Client: My target is a resolvase/invertase-type recombinase catalytic domain-containing protein from Phyllobacterium, possibly just one domain: MESILLMIAIDFHEQARREVERLATARTKLKAAGVECRLIDRRLTTAREIEWRLREELLRCPVRTTQDAATKAVHLRQALKHDETTSEASERSL

My starting binder is this nanobody: QVQLVESGGGLVQAGGSLRLSCAASGLTFYINAMAWFRRAPGKEREFVAAIYSRRGVTYYADSVKGRFTISRDHAKNTVSLQMNSLRPEDTAVYYCAALFLFPLEGIRDPGGYKYWGQGTRVTVSA

The two are predicted to dock like this:
Amino acid sequence: MESILLMIAIDFHEQARREVERLATARTKLKAAGVECRLIDRRLTTAREIEWRLREELLRCPVRTTQDAATKAVHLRQALKHDETTSEASERSL
Amino acid sequence: QVQLVESGGGLVQAGGSLRLSCAASGLTFYINAMAWFRRAPGKEREFVAAIYSRRGVTYYADSVKGRFTISRDHAKNTVSLQMNSLRPEDTAVYYCAALFLFPLEGIRDPGGYKYWGQGTRVTVSA
């Protein structure tokens, strides 16, 4: 039962993280094409806030087994590593 | 950003059946669960049933287990409550609610739900 709740929490956070990535990629394409970005900027800000709040809630999620603790830690480590790579790519001026 | 509209309420005799529907619109991508609550006259809101948007996990109040079934249509962003073997004590206004954020231990707690419908009235006559 607790393991299924942890997996649900991981699934929701992963969904939120992927939406940030999707919107950031779309924004980069629109900017390169000279298209107005105001609406996508608002959606991206909202998506980042939601990802951050789900990340914080996942961090506080109690785990009862060593296996569940490891699963949670692997997910969070991979999410943070991906954020660093994506942030660097998005900030490059080309 | 999310709007919920309930339908399907009405008057039914004890032992009868009724199907409630709740349509969600707006920023539905971030809805993590949908639930039904009810409020009988003079009482506080009571948890009825909930369904998570992922993995199909469902919860029911003990008073409705075996009689009510919650289901979700992902393509239409619609949640339904099939109510069978209705009793006069099921008489209430039924509210659809959406869980926008993640308090998993709070799925039965109305305070965890950010979005609410206006409610649909169910009356079960003896």
């Amino acid at each position: 039962m607790e393991s299924i709740l942890l997996m649900i929490a991981i699934d929701f956070h992963e969904q939120a993280r992927r939406e940030v990535e999707r919107l950031a990629t779309a924004r980069t394409k629109l900017k390169a094409a000279g298209v107005e970005c105001r609406l996508i900027d608002r959606r991206l800000t909202t998506a980042r806030e939601i990802e951050w709040r789900l990340r914080e809630e996942l961090l506080r999620c109690p785990v009862r087994t060593t296996q569940d603790a490891a699963t949670k830690a692997v997910h969070l480590r991979q999410a943070l590593k991906h954020d660093e790579t994506t942030s660097e790519a998005s900030e490059r001026s080309l | 950003q999310v709007q919920l509209v309930e339908s399907g309420g009405g008057l039914v005799q004890a032992g009868g059946s009724l199907r409630l529907s709740c349509a969600a619109s707006g920023l539905t991508f971030y809805i993590n669960a949908m639930a039904w609550f009810r409020r009988a006259p003079g009482k506080e809101r009571e948890f009825v049933a909930a369904i998570y948007s992922r993995r199909g996990v469902t919860y029911y109040a003990d008073s409705v287990k075996g009689r009510f079934t919650i289901s979700r249509d992902h393509a239409k962003n619609t949640v339904s409550l099939q109510m069978n073997s209705l009793r006069p004590e099921d008489t209430a206004v039924y509210y659809c609610a959406a869980l926008f954020l993640f308090p998993l231990e709070g799925i039965r707690d109305p305070g965890g739900y950010k979005y609410w419908g206006q409610g649909t009235r169910v009356t079960v006559s003896a």

Where does it sit?

Consultant: On a mostly helical surface. Its CDR1 meets target Phe12, Gln15, Glu19, Ala47 and Ile50, CDR2 lies along the target helix from Ile4 to Gln15, and CDR3 reaches target Ala9, Ile50, Arg53, Leu54 and Glu57. Numbering is sequential along each chain, with no antibody scheme. All structures and outcomes here are computed predictions, not measurements.

Client: Will Val57Tyr with Phe102Val let the binder engage the target more strongly?

Consultant: No, less strongly, the prediction says. Val57 rests against target Ile4 and Ile8, and Phe102 against target Ala9, Leu54 and Glu57. The variant has no reliable placement. Crowding at 57 or lost bulk at 102 could be responsible.

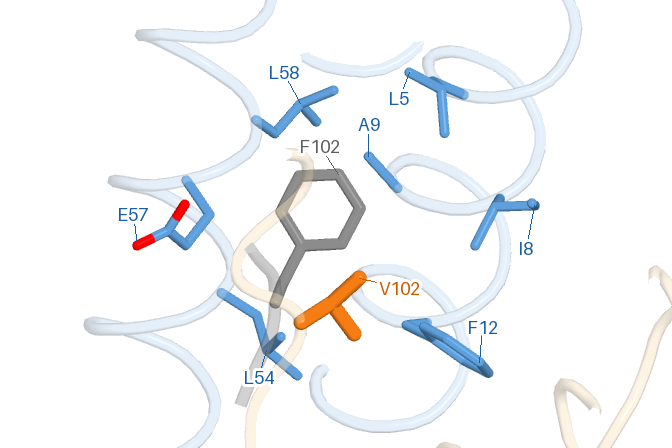
Phe102Val, with the old side chain gray, the new one orange, and target residues including Ala9, Leu54 and Glu57 blue. Only one of the repeated predictions is pictured each time, with dashes for its possible hydrogen bonds; the text follows the consensus of the predictions, so the two can differ.

Client: Will the target be bound less tightly after Pro110Glu?

Consultant: Yes, less tightly in the model. Pro110 makes no lasting target contact and the variant's pose is uncertain, so contacts don't explain this. Proline's rigid ring may help shape CDR3.

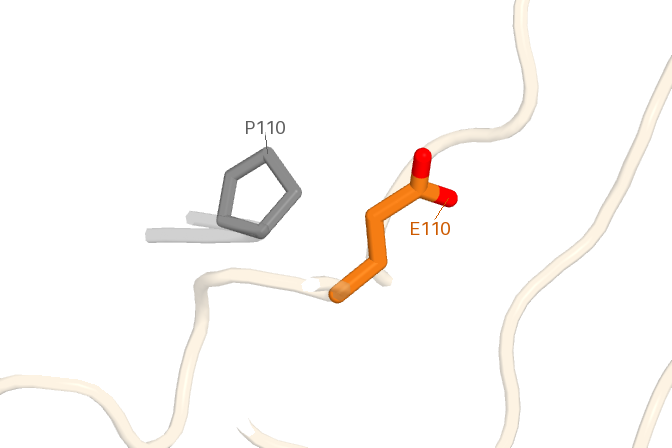
Pro110Glu, with no target residue near enough to draw.

Client: Is binding preserved in the variant with Arg54Met and Arg55Ile?

Consultant: No, predicted binding is reduced. Arg54 hydrogen-bonds to target Gln15, and Arg55 forms a salt bridge with target Asp11. The variant can't be placed confidently, but neither hydrophobic replacement offers that polar chemistry, which plausibly explains the loss.

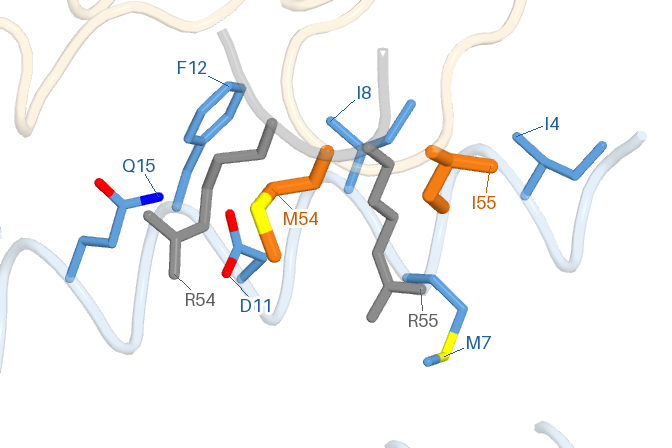
Arg54Met and Arg55Ile beside target Met7, Ile8, Asp11, Phe12 and Gln15.

Client: Would you expect Ser53Leu with Leu104Phe to loosen the binder's hold?

Consultant: No, the predicted hold tightens, and this variant becomes the baseline. Leu104 only grazes target Leu5 and Ala9, whereas the larger Phe104 ring lies against target Met1, Ala9, Glu57 and Cys61. Ser53 brushes target Phe12, while Leu53 has no steady partner. Binder Leu101 gains target Ile50, though binder Phe29 loses its backbone hydrogen bond to target Gln15. The contacts suggest the ring helps, but neither swap is tested alone.

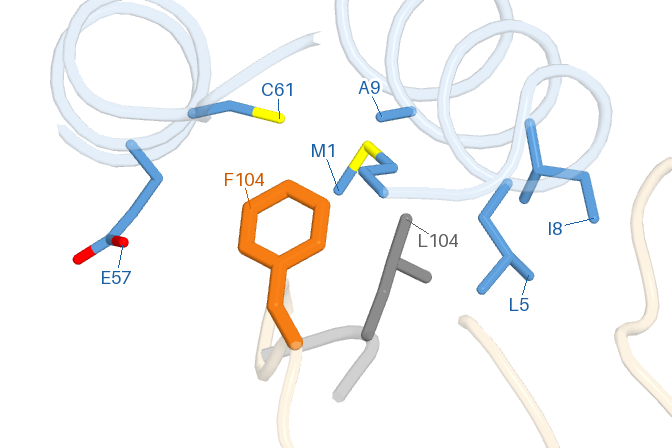
Leu104Phe among target Met1, Ala9, Glu57 and Cys61.

Client: Will Asn32Leu let this baseline engage the target more strongly?

Consultant: No, far less strongly by prediction. Asn32 sits against target Phe12. Leucine would seem to suit an aromatic neighbour, yet this variant has no dependable pose, and the contacts don't say why.

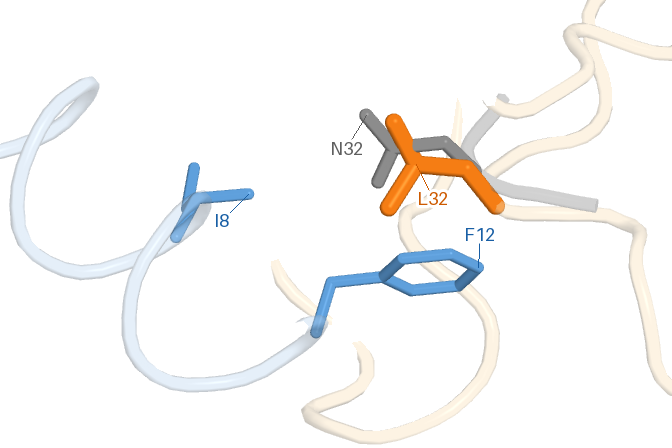
Asn32Leu near target Ile8 and Phe12.

Client: Will the target be bound less tightly after Tyr30Asn with Phe102Ile?

Consultant: Yes, far less tightly, as modelled. Tyr30 covers target Ile50, and Phe102 touches target Ala9, Leu54, Glu57 and Leu58. The new contacts are uncertain, but removing both rings probably leaves hydrophobic surface poorly covered.

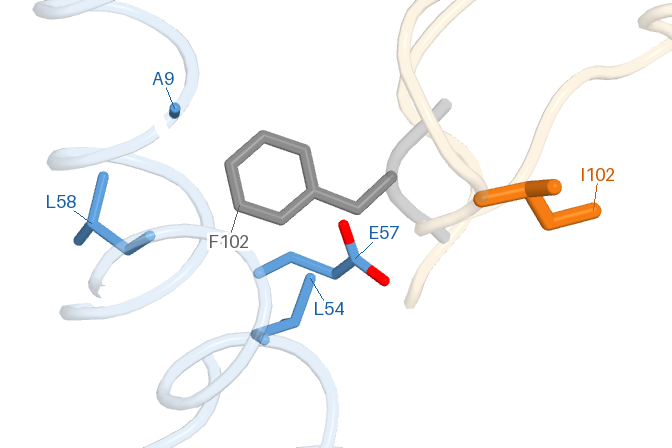
Phe102Ile, overlaid on the baseline's pose, with target Ala9, Leu54, Glu57 and Leu58.

Client: Is binding preserved in the Asn32Ile variant?

Consultant: No, it's predicted to be reduced. With no trustworthy pose, I can't tell whether isoleucine keeps asparagine's contact with target Phe12. On this baseline, neither hydrophobic swap at 32 helps.

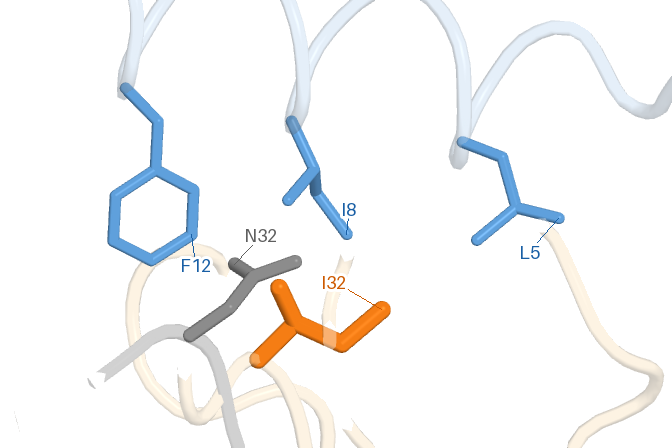
Asn32Ile near target Leu5, Ile8 and Phe12.

Client: Would you expect Tyr30His to loosen the hold?

Consultant: Yes, the computed hold loosens, and the placement becomes unclear. Histidine is aromatic but smaller and more polar than tyrosine, so it may cover target Ile50 less well.

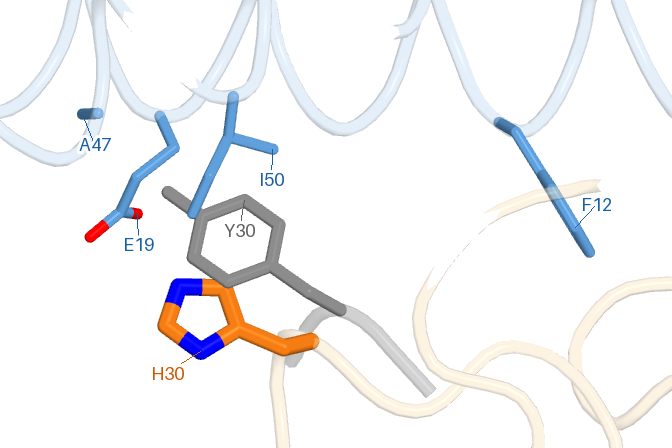
Tyr30His with target Phe12, Glu19, Ala47 and Ile50.

Client: Will Val57Glu let the binder engage more strongly?

Consultant: No, much less strongly in the prediction. Val57 nestles against target Ile4 and Ile8, where burying a charge would probably be costly. No convincing pose emerges to confirm that.

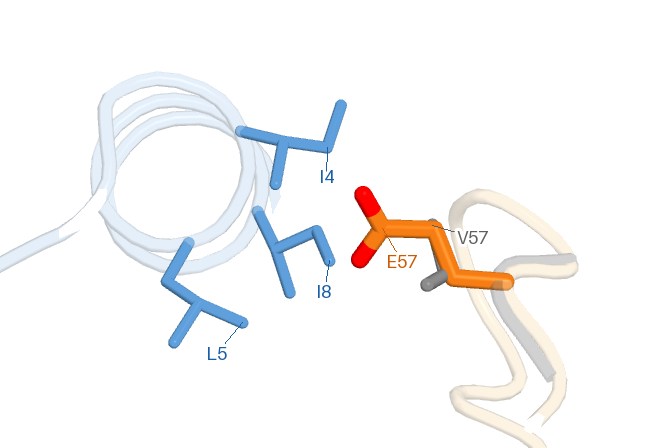
Val57Glu, overlaid on the baseline's pose, with target Ile4, Leu5 and Ile8.

Client: Will the target be bound less tightly after Phe29Ile?

Consultant: No, the model has it bound far more tightly, making this the new baseline. Phe29 leans on target Gln15 and Glu19. Ile29 keeps the Glu19 contact and restores the backbone hydrogen bond to Gln15. In CDR3, Leu101 gains target Phe12, Phe104 gains target Leu54, and Phe102 trades target Ala9 for Arg53. The smaller side chain may let the whole binder settle better.

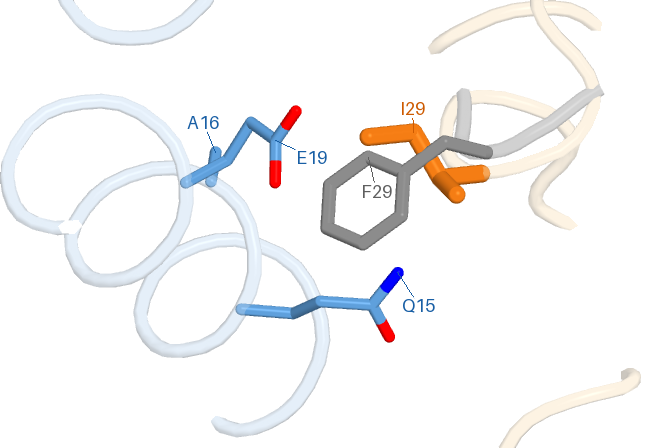
Phe29Ile beside target Gln15, Ala16 and Glu19.

Client: Is binding preserved with Tyr52Leu and Arg55Ala together?

Consultant: No, predicted binding is greatly reduced. Tyr52 contacts target Leu5 and Ile8, while Arg55 lies along target Met7 and Ile8 and pairs with target Asp11. The variant's pose is unresolved. Alanine cannot make that salt bridge, and leucine offers less surface than tyrosine, so either swap could contribute.

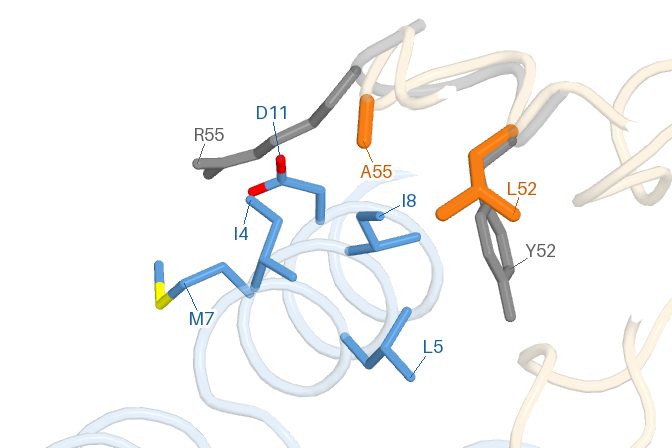
Tyr52Leu and Arg55Ala, overlaid on the baseline's pose, with target Leu5, Met7, Ile8 and Asp11.

Client: Would you expect Gly106Tyr to loosen the hold?

Consultant: Yes, the modelled hold loosens sharply. Neither residue touches the target steadily, yet binder Leu101 loses target Phe12, binder Phe104 loses target Leu54, and binder Glu105 loses target Met1. Glycine may permit a loop shape that positions those neighbours.

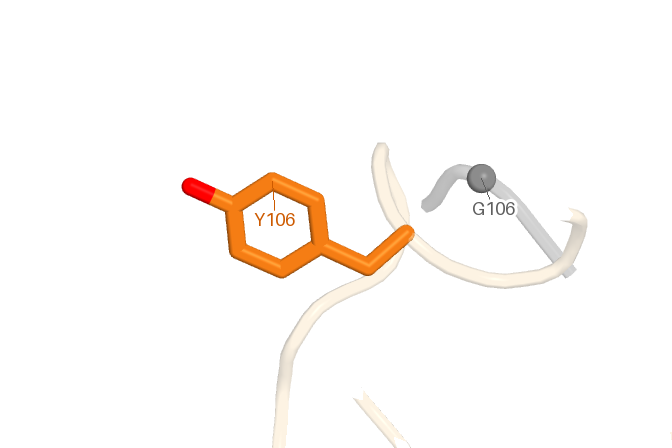
Gly106Tyr, with no target residue within drawing range.

Client: Will Phe100Ile let the binder engage more strongly?

Consultant: No, far less strongly, as computed. Phe100 only skims target Ile50, and Ile100 has no persistent contact. Binder Leu101 loses target Phe12 and Ile50, while binder Phe102 shifts from target Arg53 back to Ala9. I infer that the ring at 100 braces CDR3.

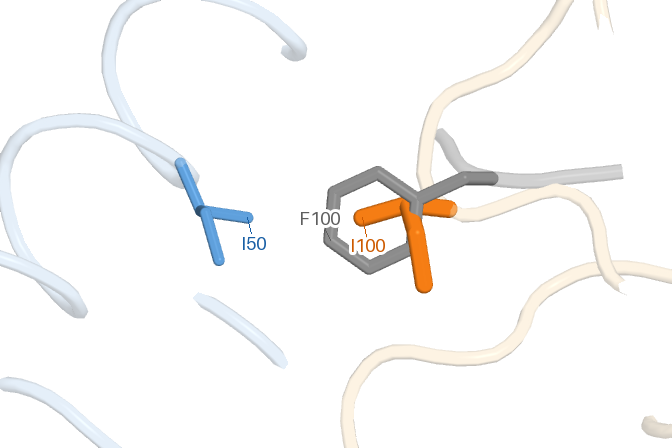
Phe100Ile near target Ile50.

Client: Will the target be bound less tightly after Leu101Trp?

Consultant: Yes, much less tightly by prediction. Leu101 fits among target Phe12, Ile50 and Leu54, whereas tryptophan meets target Ile50 and Arg53. Binder Phe104 also loses target Leu54 and Leu58, and binder Phe102 exchanges target Arg53 for Ala9. The bulky ring seems to displace the loop.

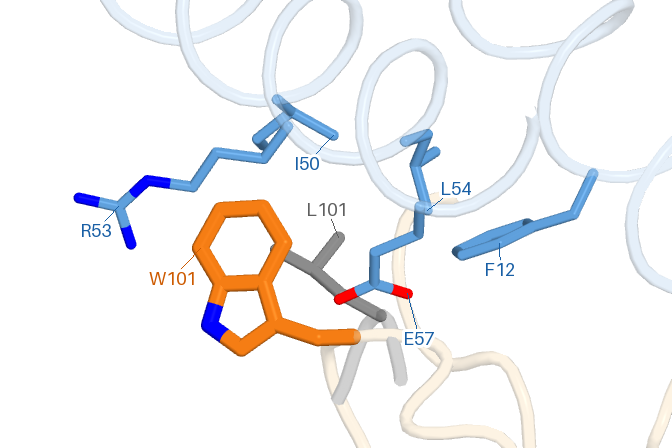
Leu101Trp among target Phe12, Ile50, Arg53 and Leu54.

Client: Is binding preserved if Asn32Leu is made on the current baseline?

Consultant: Preserved and improved, the prediction says, so this becomes the baseline. Leu32 sits against target Phe12 as asparagine does, while binder Leu101 gives up its contact there. A nonpolar partner may suit that ring, but only in the right setting. The same swap is strongly unfavourable on the earlier baseline, which differs only in having Phe29 instead of Ile29.

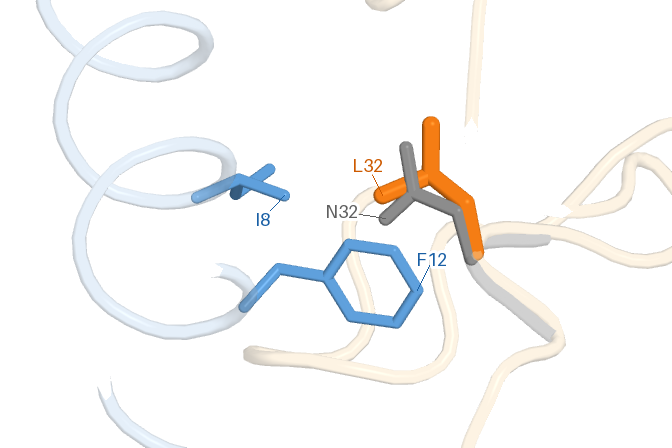
Asn32Leu beside target Ile8 and Phe12.

Client: Would you expect Tyr30Pro with Phe104Val to loosen the hold?

Consultant: Yes, the predicted hold loosens greatly, leaving no credible pose. Tyr30 covers target Ile50, and Phe104 spans target Met1, Ala9, Leu54, Glu57, Leu58 and Cys61. Valine probably can't fill that space, and proline may distort CDR1, but their effects aren't separable.

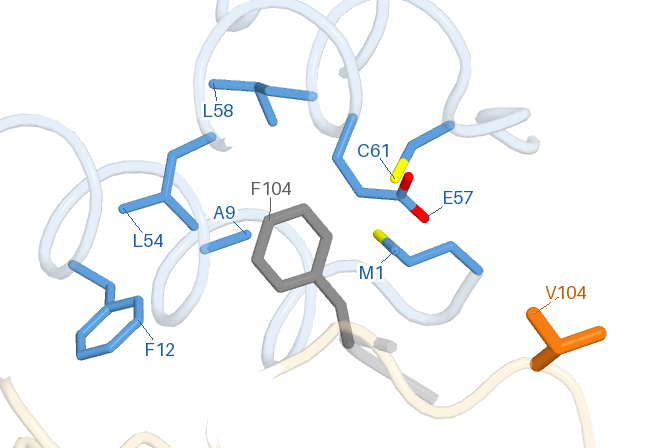
Phe104Val, overlaid on the baseline's pose, with target Met1, Ala9, Leu54, Glu57, Leu58 and Cys61.

Client: Which design comes out best overall?

Consultant: The one carrying Phe29Ile, Asn32Leu, Ser53Leu and Leu104Phe. It is predicted to bind far better than the start, with a confidently modelled interface: QVQLVESGGGLVQAGGSLRLSCAASGLTIYILAMAWFRRAPGKEREFVAAIYLRRGVTYYADSVKGRFTISRDHAKNTVSLQMNSLRPEDTAVYYCAALFLFPFEGIRDPGGYKYWGQGTRVTVSA

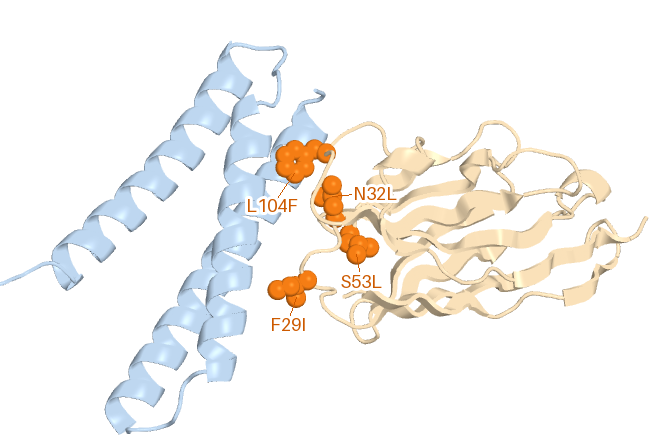
The whole final complex, with the target pale blue, the binder pale orange, and side chains that differ from the start as orange spheres.

Client: So what does this target want from a binder?

Consultant: The predictions favour well-fitted hydrophobic side chains with polar anchors alongside. In CDR3, that means Phe104 reaching between target Ala9, Leu54 and Leu58, Phe102 against target Arg53 and Glu57, and leucine rather than tryptophan at 101. In CDR1, they favour Ile29 with its backbone bond to target Gln15, Tyr30 on target Ile50 and, once Ile29 is present, Leu32 on target Phe12.

In CDR2, they favour Tyr52 and Val57 around target Ile8, Arg55 paired with target Asp11, and Arg54 bonded to target Gln15, despite the like charge of nearby target Arg18. Support for binder positions 52, 54, 55, 102 and 104 comes only from paired swaps, so it is less certain.

The predictions argue against putting glutamate at 57, removing the CDR2 arginines or shrinking the rings at 30, 102 and 104. They also favour keeping binder Phe100, Gly106 and Pro110, which make little or no target contact but may hold CDR3 in shape.